The target is a nucleotidyltransferase family protein from Bifidobacterium.

Target sequence: MTIKLDNGKLASIVKQYGVAELYVFGSVARDEALPDSDVDLLYRLKPGATLGMLSRQQLIDDLQHLFGREVSLLSYDSLIRHAQKSRASRMFLEHITPDLIRIV

Starting nanobody, numbered sequentially along the chain: QVQLVESGGGLVQAGASLRLSCAASGSTSRIYKGVMGWYRQAPGKQRELVAAITGGTGRTNYADSVKGRFTISRDRAKNMVYLQMNSLKPEDTAVYYCNFFYISGRGEENSWGQGTQVTVSS

Predicted starting complex, target first:
């Protein structure tokens, strides 16, 4: 299953939240997702930007509306911090990195 | 949470083969998004990675000590992960654990099975 993207709408949405980069990973990134699969997204913020819990949920809701599917949103900085503390997290990062597809 | 059950361990002679199985059950809808792995722990040693496979793409990673001898695979439809262990050595003696790891914006899951003993005699 291939995710269809409207890059103009997507960029407009994420810019409102201070997001600099957005990636798809996992089975959707490889066009191997099942019909009701979550879209796994990895984001990076602009330098100095923050994304609080409420704003993060609003971003998830907007992205779910845009994609028409459930979205899982993961911070790149959070994942890097986890990888410094956990071998399992580092292995997860190493396994997804080749599959990352930048969409913003 | 995912529940994991290992099987297929046993006592074998050096040079033999074994196939370990890991059955996943429970909340399995995200298995394909995470990393399934086999770890082992010998007496008095730290638990170490043996092999890992991504749920989605099937990308594999192996410890240097088992590369070329062990093969990790999966059956996505059955939520099964396997470890084919060939040319077994006494140094492979350990309890082998299945692991599932997934992290997303919704949370983290780090699930372990109870382990299966593999003993390789000379």
């Amino acid at each position: 299953m291939t995710i269809k993207l409207d890059n103009g709408k997507l960029a407009s949405i994420v810019k409102q939240y201070g997001v600099a980069e957005l990636y798809v990973f996992g089975s959707v990134a490889r066009d191997e997702a099942l019909p009701d699969s979550d879209v796994d997204l990895l984001y990076r913020l602009k330098p100095g930007a923050t994304l609080g819990m409420l704003s993060r949920q609003q971003l998830i809701d907007d992205l779910q509306h845009l994609f028409g599917r459930e979205v899982s949103l993961l911070s790149y900085d959070s994942l890097i911090r986890h990888a410094q503390k956990s071998r399992a997290s580092r292995m997860f990062l190493e396994h997804i990195t080749p599959d990352l597809i930048r969409i913003v | 949470q995912v529940q994991l059950v290992e099987s297929g361990g046993g006592l074998v002679q050096a040079g033999a083969s074994l196939r370990l199985s890991c059955a996943a059950s429970g909340s399995t809808s995200r298995i394909y998004k995470g990393v399934m792995g086999w770890y082992r722990q010998a007496p008095g040693k730290q638990r170490e990675l043996v092999a890992a496979i991504t749920g989605g793409t099937g990308r594999t990673n192996y410890a240097d000590s088992v590369k070329g001898r062990f093969t990790i695979s999966r059956d996505r439809a059955k939520n099964m992960v396997y470890l084919q262990m060939n040319s077994l050595k006494p140094e492979d003696t350990a309890v082998y654990y299945c692991n599932f790891f997934y992290i997303s914006g919704r949370g983290e899951e780090n699930s372990w099975g109870q382990g299966t003993q593999v003993t390789v005699s000379s």

All structures and changes in binding described here are computed predictions, not measurements.

## Variant 1

Problem: Does R30K/S104L in the binder compromise predicted recognition of the target?

Solution: Yes, recognition is predicted to suffer, so the starting nanobody remains the working design. Its Arg30, in CDR1, forms a salt bridge with target Asp38, while its Ser104, in CDR3, grazes target Ser72 and Leu74. Lysine shortens the charged side chain and leucine adds nonpolar bulk, but the variant cannot be placed reliably enough to show their effects.

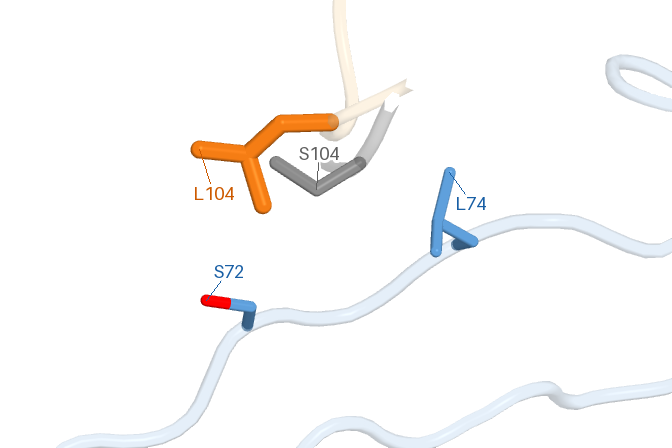
S104L near target Ser72 and Leu74, with the old side chain gray, the new one orange and target residues blue. These views use one predicted model apiece and draw its polar contacts as dashes; the text goes by what most predictions agree on, which may be fewer bonds.

## Variant 2

Problem: Does I103F help or hurt?

Solution: It hurts predicted binding and is dropped. Ile103 in CDR3 nestles against target Leu74, His82 and Phe92, a largely hydrophobic patch. Phenylalanine is also hydrophobic, though larger and flatter. The variant's placement is uncertain, so contacts cannot explain the loss.

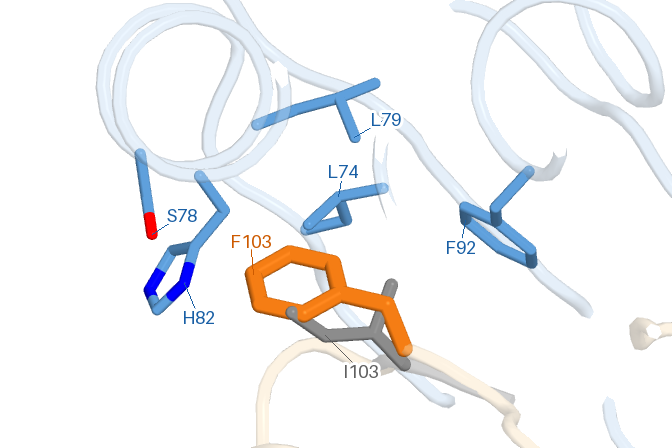
I103F among target Leu74, Leu79, His82 and Phe92.

## Variant 3

Problem: True or false: with V35Q, the binder is no longer predicted to bind as well as the working design.

Solution: True, it is predicted to bind less well, and valine stays. Val35 in CDR1 rests against the rings of target Phe92 and His95. A longer, polar side chain may suit that surface poorly, although no dependable structure confirms this.

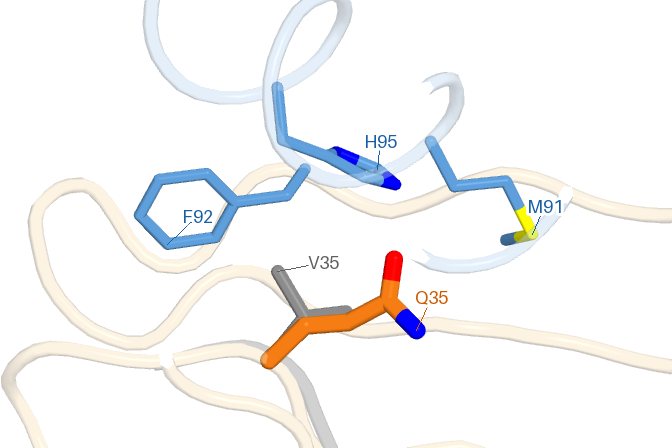
V35Q, laid onto the working design's pose, beside target Met91, Phe92 and His95.

## Variant 4

Problem: Does T57Y/G105H/R106K compromise recognition of the target?

Solution: Yes, modelled recognition is compromised, and the working design stands. Thr57 in CDR2 only brushes the target. In CDR3, the Gly105 backbone hydrogen-bonds to target Arg56. Binder Arg106 forms salt bridges with target Asp38 and Glu70, and hydrogen bonds with target Gln64 and the Val71 backbone. Lysine may be unable to sustain that network, but the new contacts are unclear and no substitution is isolated.

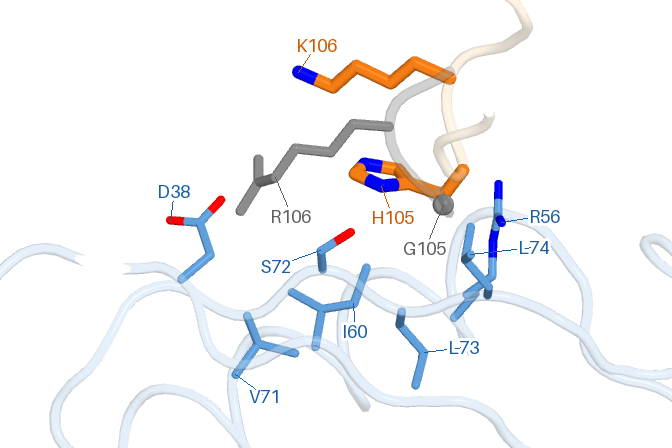
G105H/R106K near target Asp38, Arg56 and Val71.

## Variant 5

Problem: Does S104R help or hurt?

Solution: It hurts computed binding, so serine stays. Binder Ser104 makes only glancing contact with target Ser72 and Leu74. A long, charged arginine might be hard to accommodate, but its position cannot be modelled with confidence.

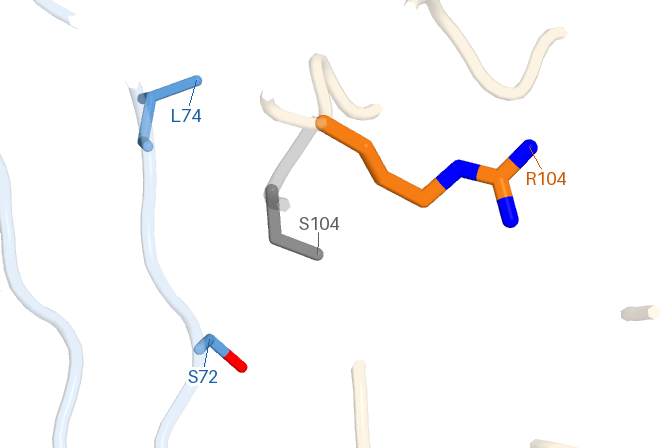
S104R beside target Ser72 and Leu74.

## Variant 6

Problem: True or false: with S104A, predicted binding falls short of the working design's.

Solution: True, predicted binding weakens, and alanine is rejected. This variant also lacks a trustworthy structure. Because small alanine loses too, crowding against target Ser72 and Leu74 cannot be the whole explanation. The hydroxyl of binder Ser104 may instead support the shape of CDR3.

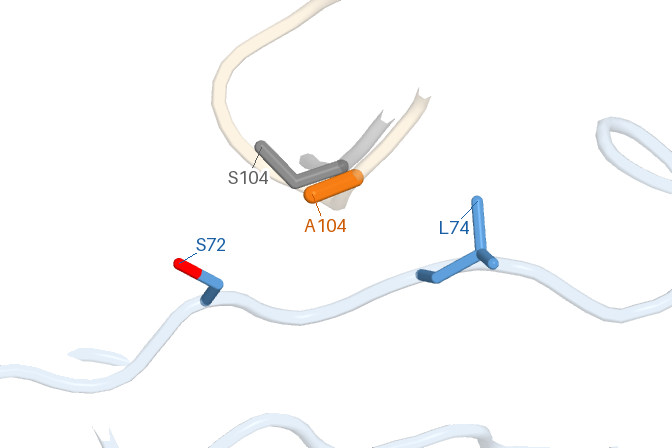
S104A beside target Ser72 and Leu74.

## Variant 7

Problem: Does K33R/R59M/G105W compromise recognition of the target?

Solution: No, predicted recognition is about the same, and the working design is unchanged. Arg33 in CDR1 keeps lysine's salt bridge to target Asp40 and adds packing there. Met59 in CDR2 meets target Glu94 instead of Pro98, and binder Trp105 lies against target Arg56 in place of glycine's backbone hydrogen bond.

Elsewhere, binder Thr57 gains a hydrogen bond to target His95, while binder Arg30 loses its salt bridge. Such gains and losses may cancel.

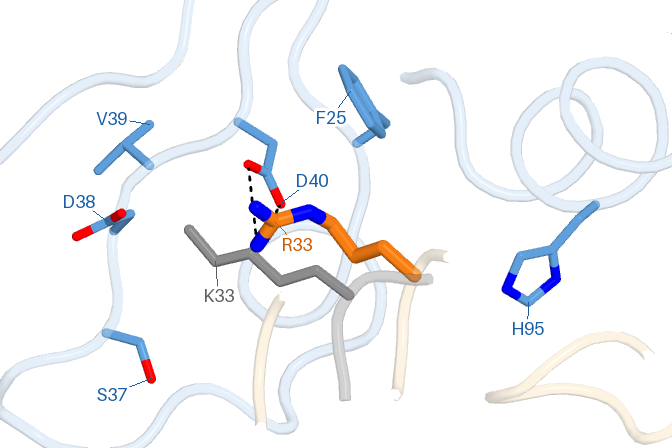
K33R near target Phe25, Asp38, Asp40 and His95.

## Variant 8

Problem: Does Y32R/T57Y/I103F help or hurt?

Solution: It helps predicted binding, and this becomes the working design. In CDR1, Arg32 gives up tyrosine's contacts with target Ser27 and Ser37. Binder Tyr57 reaches target Asp99 with a hydrogen bond, and binder Phe103 extends isoleucine's packing to target Ser78 and Leu79.

Glu108 in CDR3 newly engages target His82, Ser86 and Ser89, while the salt bridges to target Asp38 and the hydrogen bond to target Arg56 disappear. Since I103F alone hurts, its effect appears to depend on the accompanying substitutions.

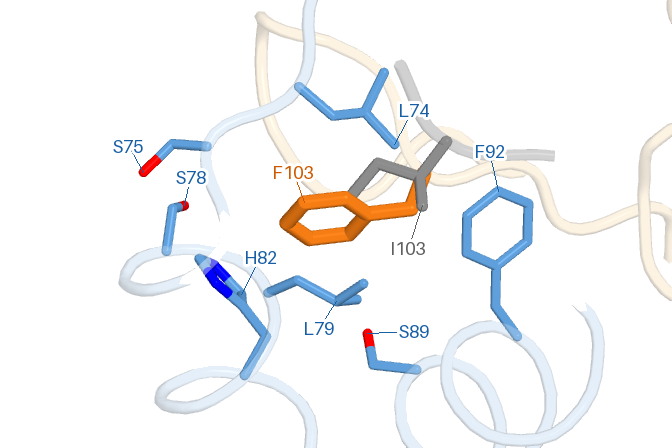
I103F among target Leu74, Ser78, Leu79, His82 and Phe92.

## Variant 9

Problem: True or false: with G56Y, the binder is no longer expected to bind as well as the working design.

Solution: False; it is expected to bind better, and G56Y is carried forward. Gly56 in CDR2 scarcely reaches target His95. Tyrosine packs against target Arg30 and hydrogen-bonds to target Glu32, so its ring and hydroxyl plausibly exploit a polar surface that glycine leaves unused. Binder Arg32 also gains a backbone hydrogen bond to target His95.

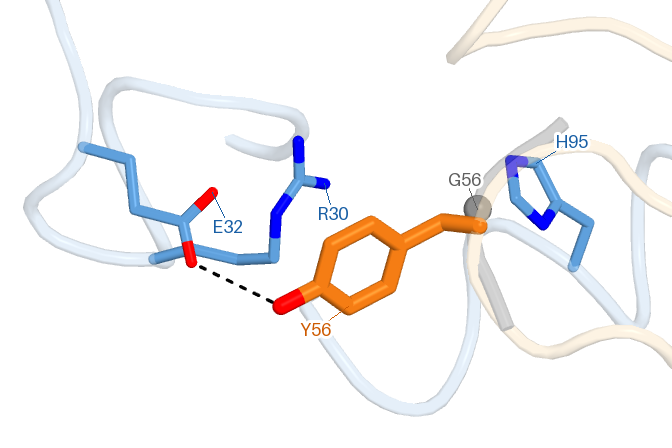
G56Y near target Arg30, Glu32 and His95.

## Variant 10

Problem: Does G34E/G105K compromise recognition of the target?

Solution: Yes, predicted recognition is severely compromised, and both glycines stay. Gly34 in CDR1 skims target Phe92 and His95, while binder Gly105 lies near target Arg56, Leu73 and Leu74. Glutamate could bury a charge beside the rings, and lysine could be repelled by the arginine. With no reliable structure for the variant, both remain conjectures.

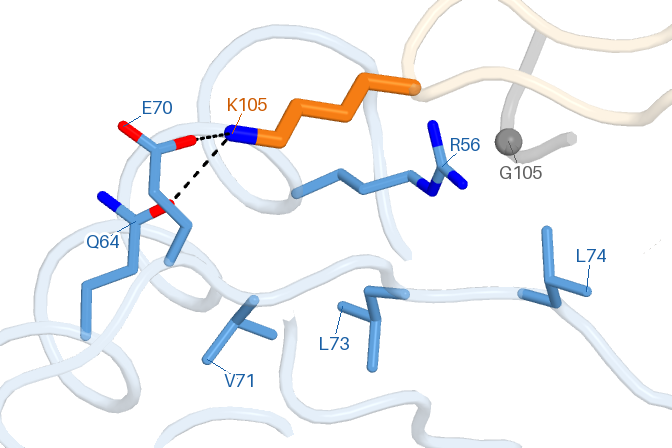
G105K near target Arg56, Leu73 and Leu74.

## Variant 11

Problem: Does T54A/Y57H help or hurt?

Solution: It hurts predicted binding greatly and is discarded. In CDR2, Thr54 sits against target Met91 and His95, while Tyr57 covers target Pro98 and Asp99 and hydrogen-bonds to the latter. Shortening both side chains may loosen the loop's hold on this helical stretch, though the variant's contacts are uncertain and neither substitution can be blamed alone.

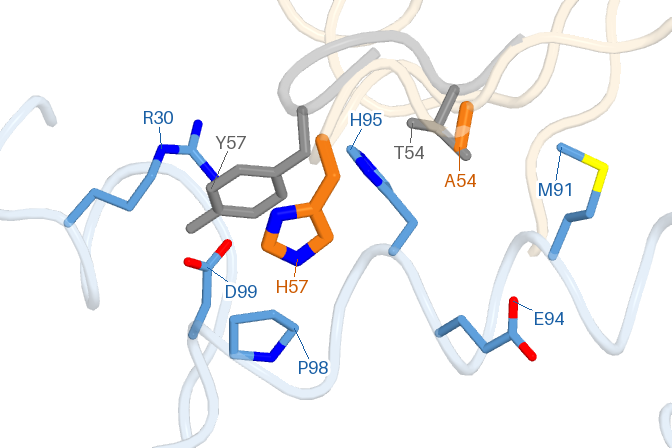
T54A/Y57H, laid onto the working design's pose, near target Met91, His95, Pro98 and Asp99.

## Variant 12

Problem: True or false: with K33R/Y102N, modelled binding drops below the working design's.

Solution: False; modelled binding is far better, and both substitutions join the working design. Binder Arg33 retains lysine's salt bridge to target Asp40 and backbone hydrogen bond to target His95. It adds packing against target Phe92 and a hydrogen bond to target Ser72, as suits a broad guanidinium group able to serve several partners.

In CDR3, Asn102 largely surrenders tyrosine's contact with target Phe92. The smaller residue may make room for arginine, which would fit the lack of gain in variant 7, where binder Tyr102 is present. Neither substitution is tested alone.

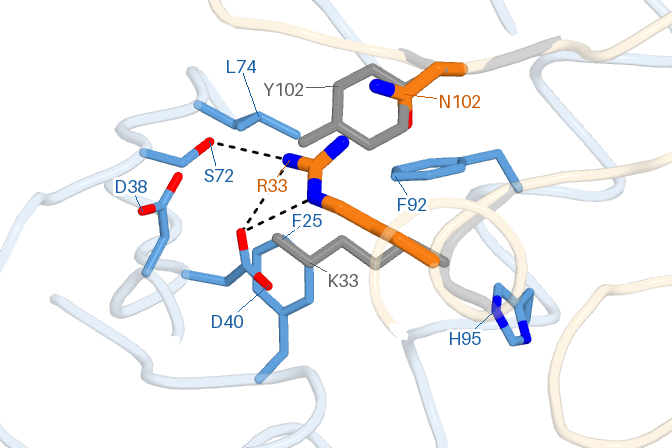
K33R/Y102N near target Asp40, Ser72, Phe92 and His95.

## Variant 13

Problem: Does A52I/F101L compromise recognition of the target?

Solution: Yes, computed recognition declines, so neither substitution is kept. Ile52 in CDR2 extends alanine's contact with target Met91 to Arg87 and Ala88. Leu101 in CDR3 still meets target Ala88 and Ser89 but loses Phe92, and binder Glu108 loses its hydrogen bonds to target Ser86 and Ser89. These aromatic and polar losses may outweigh the added packing.

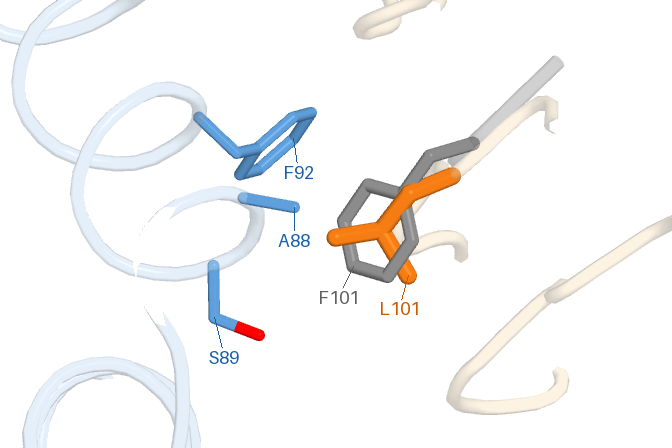
F101L beside target Ala88, Ser89 and Phe92.

## Variant 14

Problem: Does Y57S help or hurt?

Solution: Neither; predicted binding is about the same, and tyrosine stays. Serine forfeits the contacts with target Pro98 and Asp99 but hydrogen-bonds to target His95, and binder Arg59 gains a salt bridge to target Glu94. These polar contacts may compensate, suggesting that the ring is dispensable.

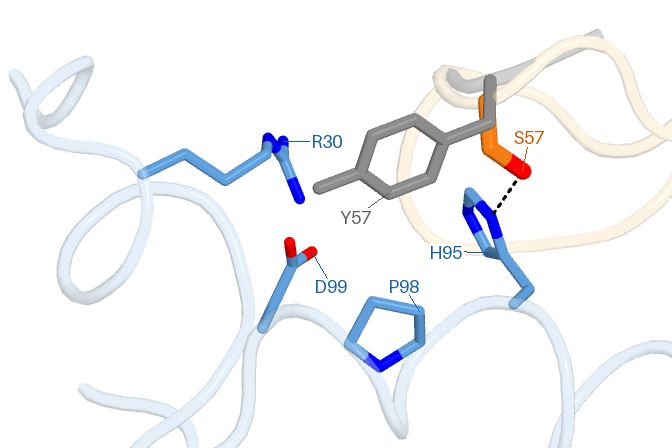
Y57S near target His95, Pro98 and Asp99.

## Variant 15

Problem: True or false: with R33K/Y57P, the binder no longer matches the working design in predicted binding.

Solution: True, it is predicted to bind far less well and is set aside. Binder Lys33 forms salt bridges with target Asp38 and Asp40 but loses Ser72 and Phe92, suggesting that charge alone cannot replace arginine. Binder Pro57 makes no lasting target contact and may distort CDR2. Binder Arg32 also loses its backbone hydrogen bond to target His95. Either substitution could drive the decline.

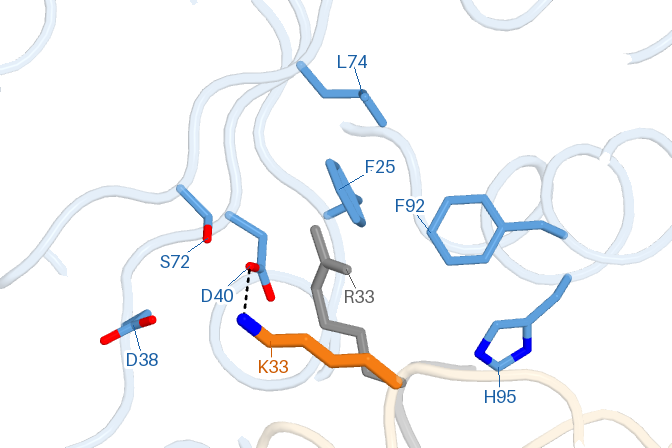
R33K near target Asp38, Asp40, Ser72 and Phe92.

## Variant 16

Problem: Does F101Y/S104A compromise recognition of the target?

Solution: Yes, predicted recognition falls sharply, and the working design stands. Binder Tyr101 keeps phenylalanine's packing and adds a hydrogen bond to target Ser89, while binder Ala104, like serine, hardly meets target Leu74. These contacts do not explain the loss. However, binder Arg106 now lies near the like-charged target Arg56, and S104A alone hurts in variant 6, so an unfavorable shift in CDR3 is possible.

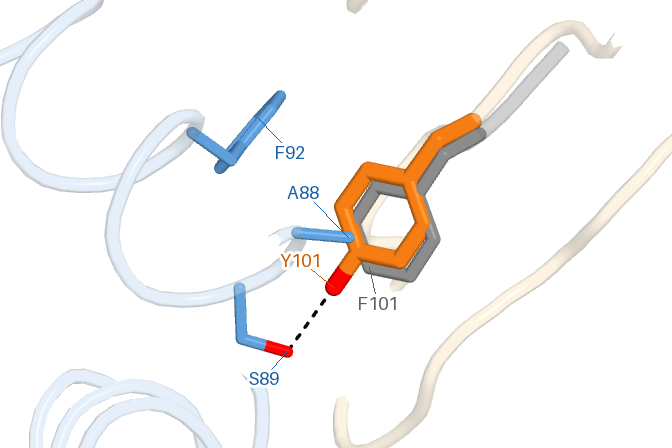
F101Y beside target Ala88, Ser89 and Phe92.

## What the target wants

The best design overall is variant 12, which carries Y32R/K33R/G56Y/T57Y/Y102N/I103F. It is predicted to bind far better than the starting nanobody, with moderate confidence in the modelled interface.

Its sequence is: QVQLVESGGGLVQAGASLRLSCAASGSTSRIRRGVMGWYRQAPGKQRELVAAITGYYGRTNYADSVKGRFTISRDRAKNMVYLQMNSLKPEDTAVYYCNFFNFSGRGEENSWGQGTQVTVSS

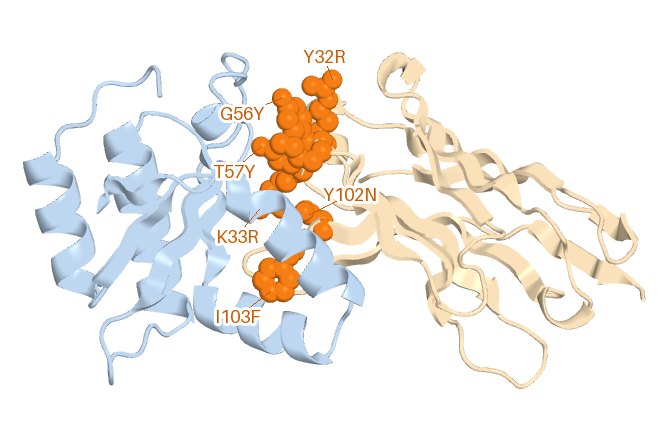
The whole final complex, with the target pale blue, the binder pale orange and side chains that differ from the start as orange spheres.

The predictions favor hydrophobic cover around target Met91, Phe92 and Leu74, supplied by binder Val35, Phe101 and Phe103, the last succeeding only alongside other substitutions. They favor arginine at binder position 33, paired with Asn102, to link target Asp40, Ser72 and Phe92.

In CDR2, they favor Tyr56 against target Arg30 and Glu32, the only gain traced to a single substitution. Binder Thr54 rests on target His95, and binder position 57 accepts either tyrosine or serine, both able to hydrogen-bond. In CDR3, acidic Glu108 accepts hydrogen bonds from target Ser86 and Ser89.

The predictions argue against glutamine at binder position 35 and against replacing binder Ser104. On the less direct evidence of combined substitutions, they also discourage charges at binder Gly34 and Gly105, replacing Phe101, T54A with Y57H, and R33K with Y57P.